Side-chain edits in a minibinder against a TfoX N-terminal domain

A phenylalanine on a loop, with methionines and lysines nearby, marked the binding site on the target, a TfoX N-terminal domain-containing protein from Bacteroidota.

The target sequence was: MTEQESLFNSIGEKLGEKSQMFGKPCYKVNKKAFACFFQNAMVFKLTDEAHKKALSLDGSQLFDPSGKGRAMKEWVQVPFDYKEQWKGFAEKALEYVGDR

The starting binder, 93 residues long, was: HLSLVELLDELIEMFEEIVENDPDLSKRDKRRALRSYRKVVRKEKRIAKKNGGTLSKKDKDDLLAGAMVIQAKFEIDTNKEINKQFKKILSFN

Structure prediction before any mutation:
């Protein structure tokens, strides 16, 4: 298991229930995914200021699993370079998805 | 042993079940989600039929991405059965 995936799991295990999004690892609250792991990065479902902050980080991007410009507006992929901020974004994502 | 085409047909049925049973979707959004899932899966089914019952890694990735986009748009919950079906399809040789 890579360092990236180990950190993803260590954060997610404290916040939500480990699950899968069509066979890919994610963490859920109330059966709704708030974070997933893609291409050695964490992806967070975010809104408001957390969304703006995550997207402002150099190398972050809206989540586009196809790579064909069909990015999902609320999901932000944040590279491992910003691993120190992963927990904070995961907590904001949990709050956003869990509040509904 | 099911063929890839049969696995894709089962996937459509599984999508139909999870969408119809979603407690948060309106009737209109259920129709829209089903139409979208069917379109994504049926495209890959046609490709598989043309390619001797197989899909390339790129085609499998397109199926996954299409399903993820629809899930994100309609916030449809996934279950253990559909996750397992995706693993079977993505690992099919």
């Amino acid at each position: 298991m890579t360092e990236q995936e180990s950190l993803f799991n260590s954060i997610g295990e404290k916040l939500g229930e480990k699950s899968q999004m069509f066979g890919k690892p994610c963490y859920k609250v109330n059966k709704k995914a708030f974070a997933c792991f893609f291409q050695n990065a964490m992806v967070f479902k975010l809104t408001d200021e957390a969304h703006k902050k995550a997207l402002s980080l150099d190398g972050s991007q809206l989540f586009d699993p196809s790579g064909k410009g069909r990015a999902m507006k609320e999901w932000v992929q944040v590279p491992f370079d910003y691993k120190e901020q992963w927990k904070g974004f995961a907590e904001k994502a949990l709050e956003y998805v869990g509040d509904r | 042993h099911l063929s890839l085409v049969e696995l894709l047909d089962e996937l459509i049925e599984m999508f139909e079940e999870i969408v119809e049973n979603d407690p948060d979707l309106s009737k209109r959004d259920k129709r829209r989600a089903l139409r979208s899932y069917r379109k994504v899966v049926r495209k890959e089914k046609r490709i598989a039929k043309k390619n001797g019952g197989t899909l390339s890694k790129k085609d499998k990735d397109d199926l996954l991405a299409g399903a993820m986009v629809i899930q994100a748009k309609f916030e449809i919950d996934t279950n253990k059965e559909i996750n397992k079906q995706f693993k079977k399809i993505l690992s099919f040789n």

All structures and outcomes described here came from computation, and none was measured in an experiment. In the starting model, the binder surrounded that phenylalanine, target F22, with side chains from helices 1, 3 and 4 and the loop after helix 3. Helix 3 also lay across target M21, F63, P65 and M72. Each trial edited the running best, initially the starting design.

Trial 1 combined A67P and F86L, and the complex was predicted to be less stable. Binder A67 in helix 3 and F86 in helix 4 had both rested against target F22, and the variant could not be placed with confidence. Proline may have disturbed the helix, or leucine may have covered the ring poorly, but the two effects could not be separated.

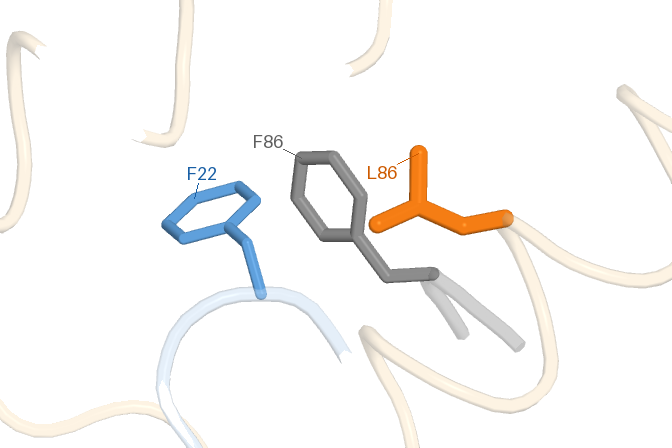
Binder edit F86L beside target F22, with the old side chain gray, the new one orange and the target blue, as in all close-ups. Dashes in these pictures mark polar contacts in a single prediction; the text follows the consensus of the predictions, so the two can differ.

With T78W in place in trial 2, predicted binding was weaker than for the running best. The binder's loop threonine had hydrogen-bonded to the backbone of target Q20 while touching F22. No reliable arrangement emerged for tryptophan, which lacks that hydroxyl and was probably too bulky.

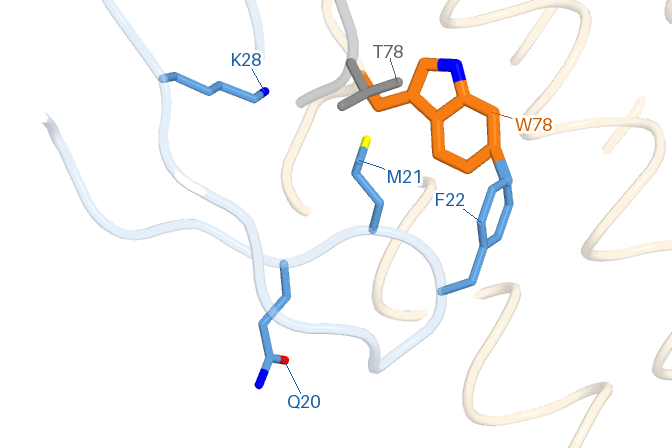
Binder edit T78W with target Q20, M21, F22 and K28.

In the F86M variant of trial 3, the modelled interaction was preserved. Methionine still lay against target F22, and binder I82 joined it, while binder N83 lost its hydrogen bond to the backbone of target G23. A flexible hydrophobic chain could apparently stand in for the ring, but the edit was not kept.

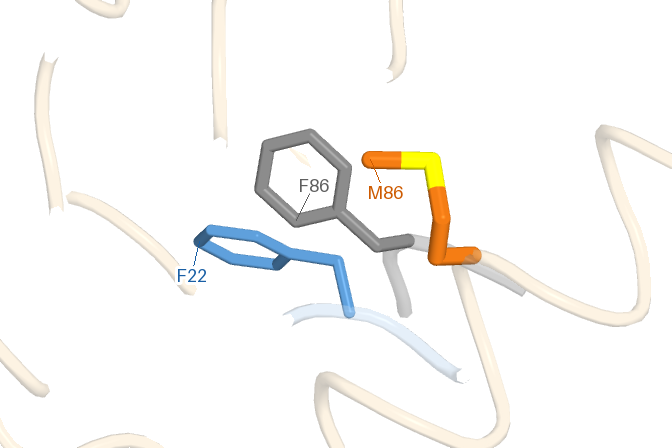
Binder edit F86M with target F22.

In trial 4, the model indicated that D24W with D62E weakened the interface. The binder's loop residue D24 had only grazed target K32, whereas D62 in helix 3 had formed a salt bridge with target K68. The variant's placement was too uncertain to show which edit was responsible.

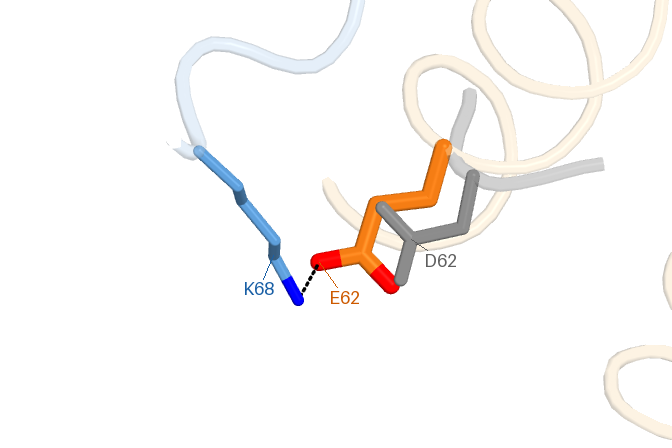
Binder edit D62E with target K68.

When the binder acquired F86I in trial 5, the complex was expected to be less stable. No dependable pose remained to compare with the old packing on target F22. Since methionine had been tolerated, greasiness alone seemed insufficient, and the shorter, beta-branched isoleucine may have lacked the reach.

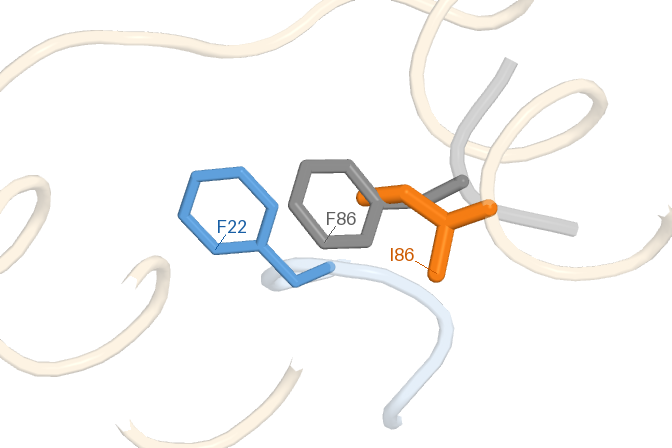
Binder edit F86I with target F22.

With E75A in trial 6, computed binding was weaker than for the running best. Binder E75, in the loop after helix 3, had made salt bridges with target K45 and R100 and a backbone hydrogen bond to K32. The variant had no trustworthy pose, but losing the bridges presumably outweighed any relief of repulsion from target E74.

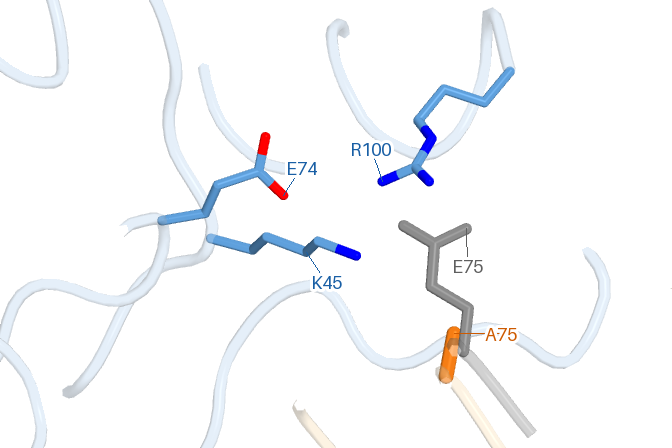
Binder edit E75A with target K45, E74 and R100.

In trial 7, the variant carrying L64Q and V69I had a greatly strengthened predicted interaction. Both edits lay in helix 3. Glutamine retained leucine's contact with target K24 and added a hydrogen bond to the backbone of F22. Isoleucine settled against target P65 and M72, where valine had only brushed R70 and M72. Elsewhere, binder M68 reached target K24 and binder I82 reached target F22, although contacts with target G23 were lost. The new hydrogen bond and the fuller packing could each have contributed, and both edits were carried forward.

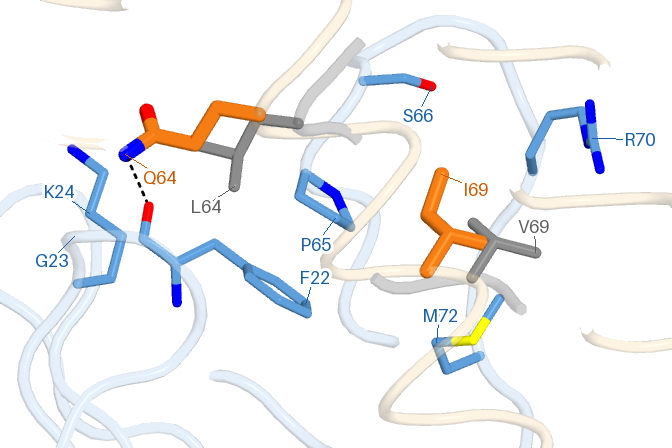
Binder edits L64Q and V69I with target residues including F22, K24, P65 and M72.

According to the model, D24E in trial 8 left the interface intact. In the new running best, binder D24 already formed a salt bridge with target K32, and the longer glutamate simply reproduced it. The edit was set aside.

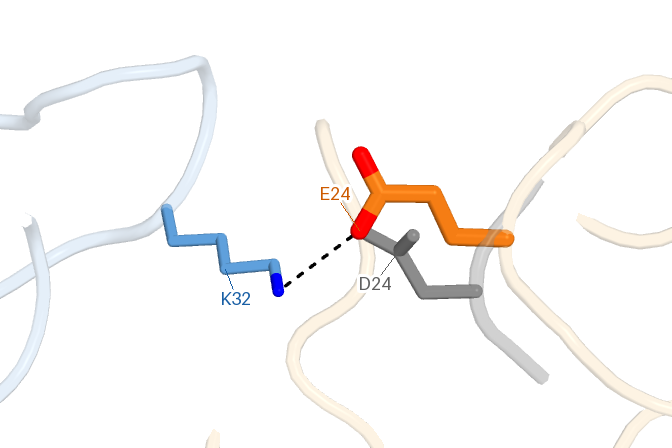
Binder edit D24E with target K32.

Trial 9 introduced F15I, and the complex was predicted to be far more stable. Both side chains met target F22 from helix 1. Binder N83 gained a hydrogen bond to the backbone of target Q20, and binder E75 traded its backbone hydrogen bond to target K32 for packing. The smaller residue may have let the binder seat better, though these modest changes did not fully explain so large a gain. This became the running best.

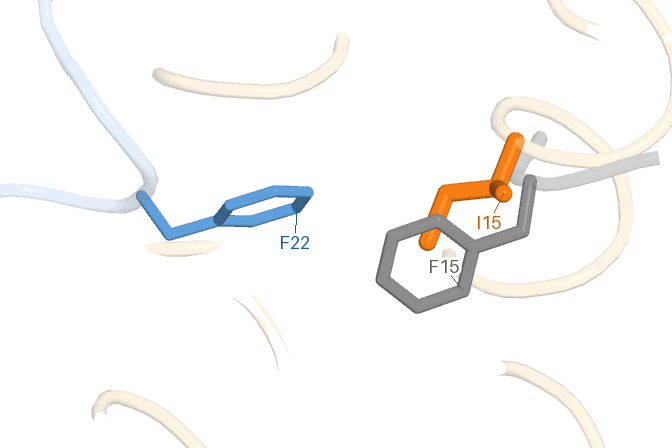
Binder edit F15I with target F22.

With D24E and M68I together in trial 10, predicted binding was stronger than for the running best, and both were kept. Glutamate maintained the salt bridge to target K32, and isoleucine in helix 3 touched target M21, K24 and F63, as methionine had. The contacts therefore offered no explanation. The earlier neutrality of D24E hinted at the more rigid isoleucine, but that test had used a different background.

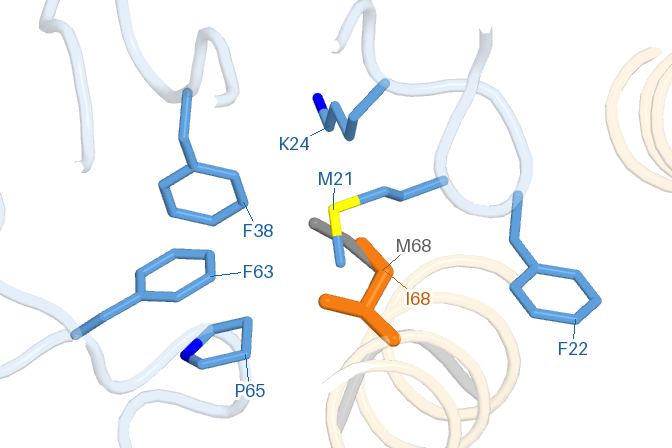
Binder edit M68I with target M21, F22, K24, F38, F63 and P65.

In the E24Q variant of trial 11, the computed interaction was preserved. The salt bridge gave way to glancing contact with target N30 and K32, while binder I68 picked up target P65. Charge at this loop position seemed dispensable, but E24 stayed.

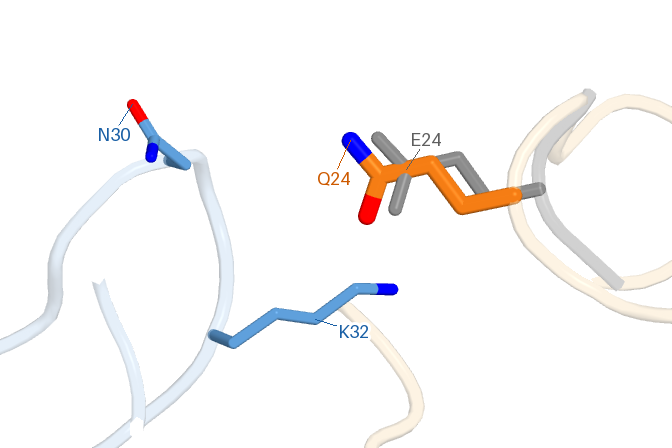
Binder edit E24Q with target N30 and K32.

In trial 12, K58Q with N83T left the modelled interface about as strong as before. Glutamine in helix 3 removed a positive charge near target K68. Threonine in helix 4 still touched target Q20 but lost asparagine's hydrogen bonds to the Q20 and F22 backbone. A gain and a loss may have cancelled, or neither mattered much, and the pair was not retained.

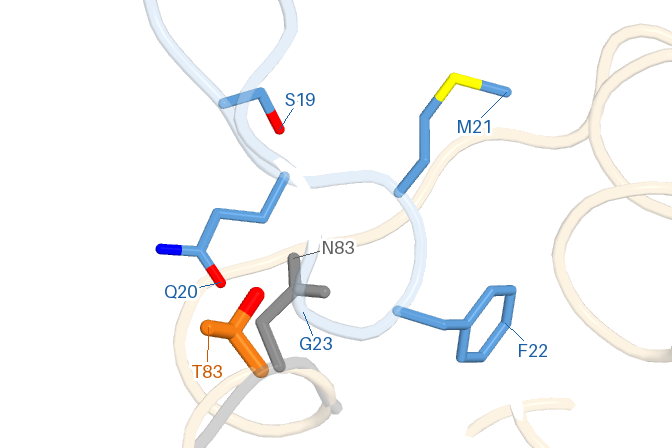
Binder edit N83T with target S19, Q20, M21, F22 and G23.

When the binder acquired A67Y and A72M in trial 13, the complex was expected to be as stable as before. Tyrosine kept alanine's contact with target F22. At binder position 72, also in helix 3, alanine had touched target M72 and W75, and methionine extended to M21 and F63 as well, while binder I68 lost target F63. There was apparently room for the larger pair but no net benefit, and the alanines remained.

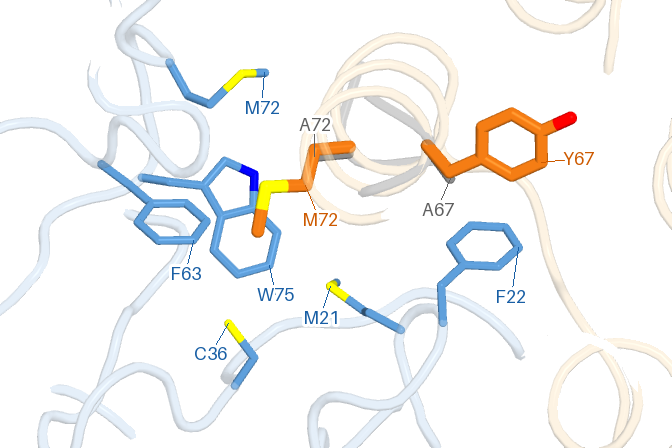
Binder edits A72M and A67Y with target M21, F22, C36, F63, M72 and W75.

With D77N in place in trial 14, predicted binding was about the same as for the running best. This binder loop residue lost its salt bridge with target K28 but still leaned on K31, suggesting that the bridge added little. The edit was not carried forward.

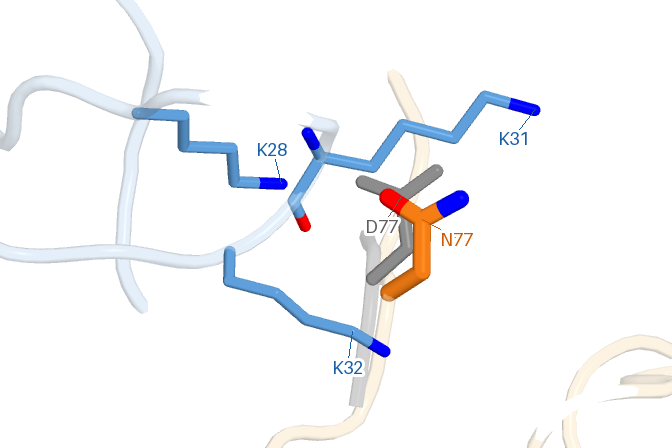
Binder edit D77N with target K28, K31 and K32.

In the Q64F variant of trial 15, the modelled interaction was greatly weakened. The ring touched target F22, K24, F38 and P65 but could not make glutamine's hydrogen bond to the F22 backbone. Binder I68 also lost target K24 and F63, and binder I69 lost target P65. Phenylalanine seemed to remove a polar anchor and crowd out its neighbours.

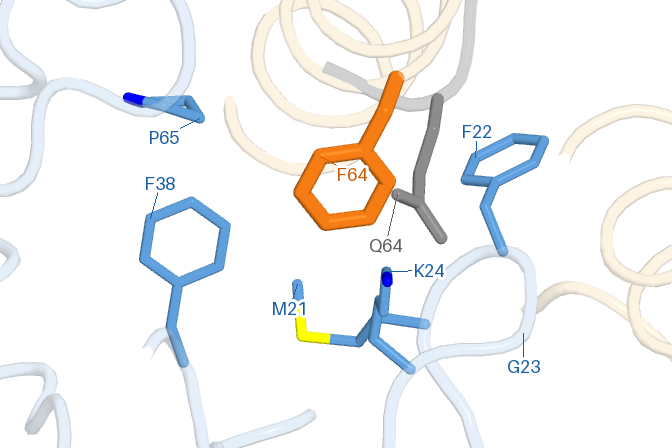
Binder edit Q64F with target M21, F22, G23, K24, F38 and P65.

In trial 16, the model indicated that A72F with F86G severely weakened the interface. The new ring reached beyond target M72 and W75 to M21, A33, C36 and F63, while glycine left target F22 almost untouched. The binder shifted, bringing its L11 and Q64 against target F22 and taking its I15 away, and binder T78 lost its hydrogen bond to target Q20. A cavity at position 86, a wedge at 72, or both could have caused this.

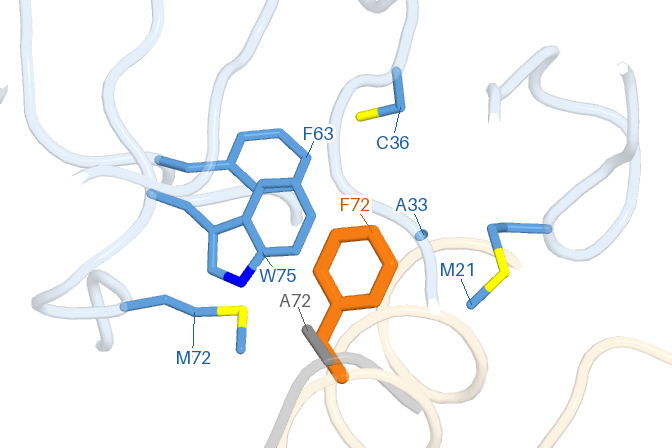
Binder edit A72F with target M21, A33, C36, F63, M72 and W75.

The overall best was the design from trial 10, carrying F15I, D24E, L64Q, M68I and V69I. It was predicted to bind far better than the start, with a confidently modelled interface.

Its sequence was: HLSLVELLDELIEMIEEIVENDPELSKRDKRRALRSYRKVVRKEKRIAKKNGGTLSKKDKDDLQAGAIIIQAKFEIDTNKEINKQFKKILSFN

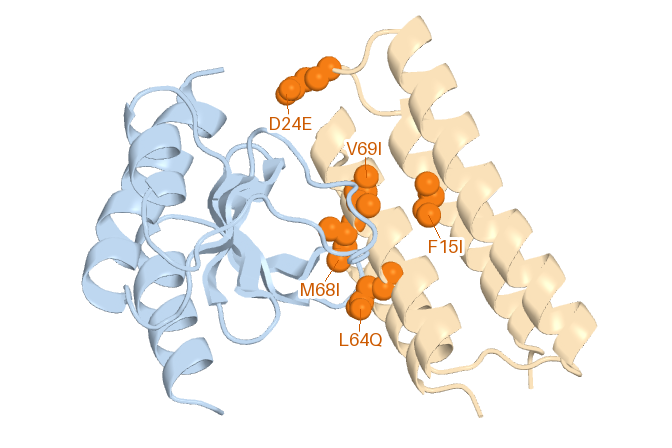
The whole final complex, with the target pale blue, the binder pale orange and the side chains that differ from the start as orange spheres.

The predictions favored a fitted hydrophobic pocket around target F22, with isoleucine at binder position 15 and phenylalanine or methionine at 86. They also favored polar side chains that hydrogen-bonded to the target backbone there, namely glutamine at 64 and threonine at 78. Isoleucines at binder positions 68 and 69 covered target M21, F63 and P65, though neither was tested alone. Among the binder's acids, E75 facing target K45 and R100 mattered, whereas the charge at 24 or 77 could be spared. The changes to avoid were large aromatics at 64 or 78, alanine at 75, and isoleucine or probably other short side chains at 86. Added bulk brought no predicted gain when it came at the expense of existing packing and hydrogen bonds.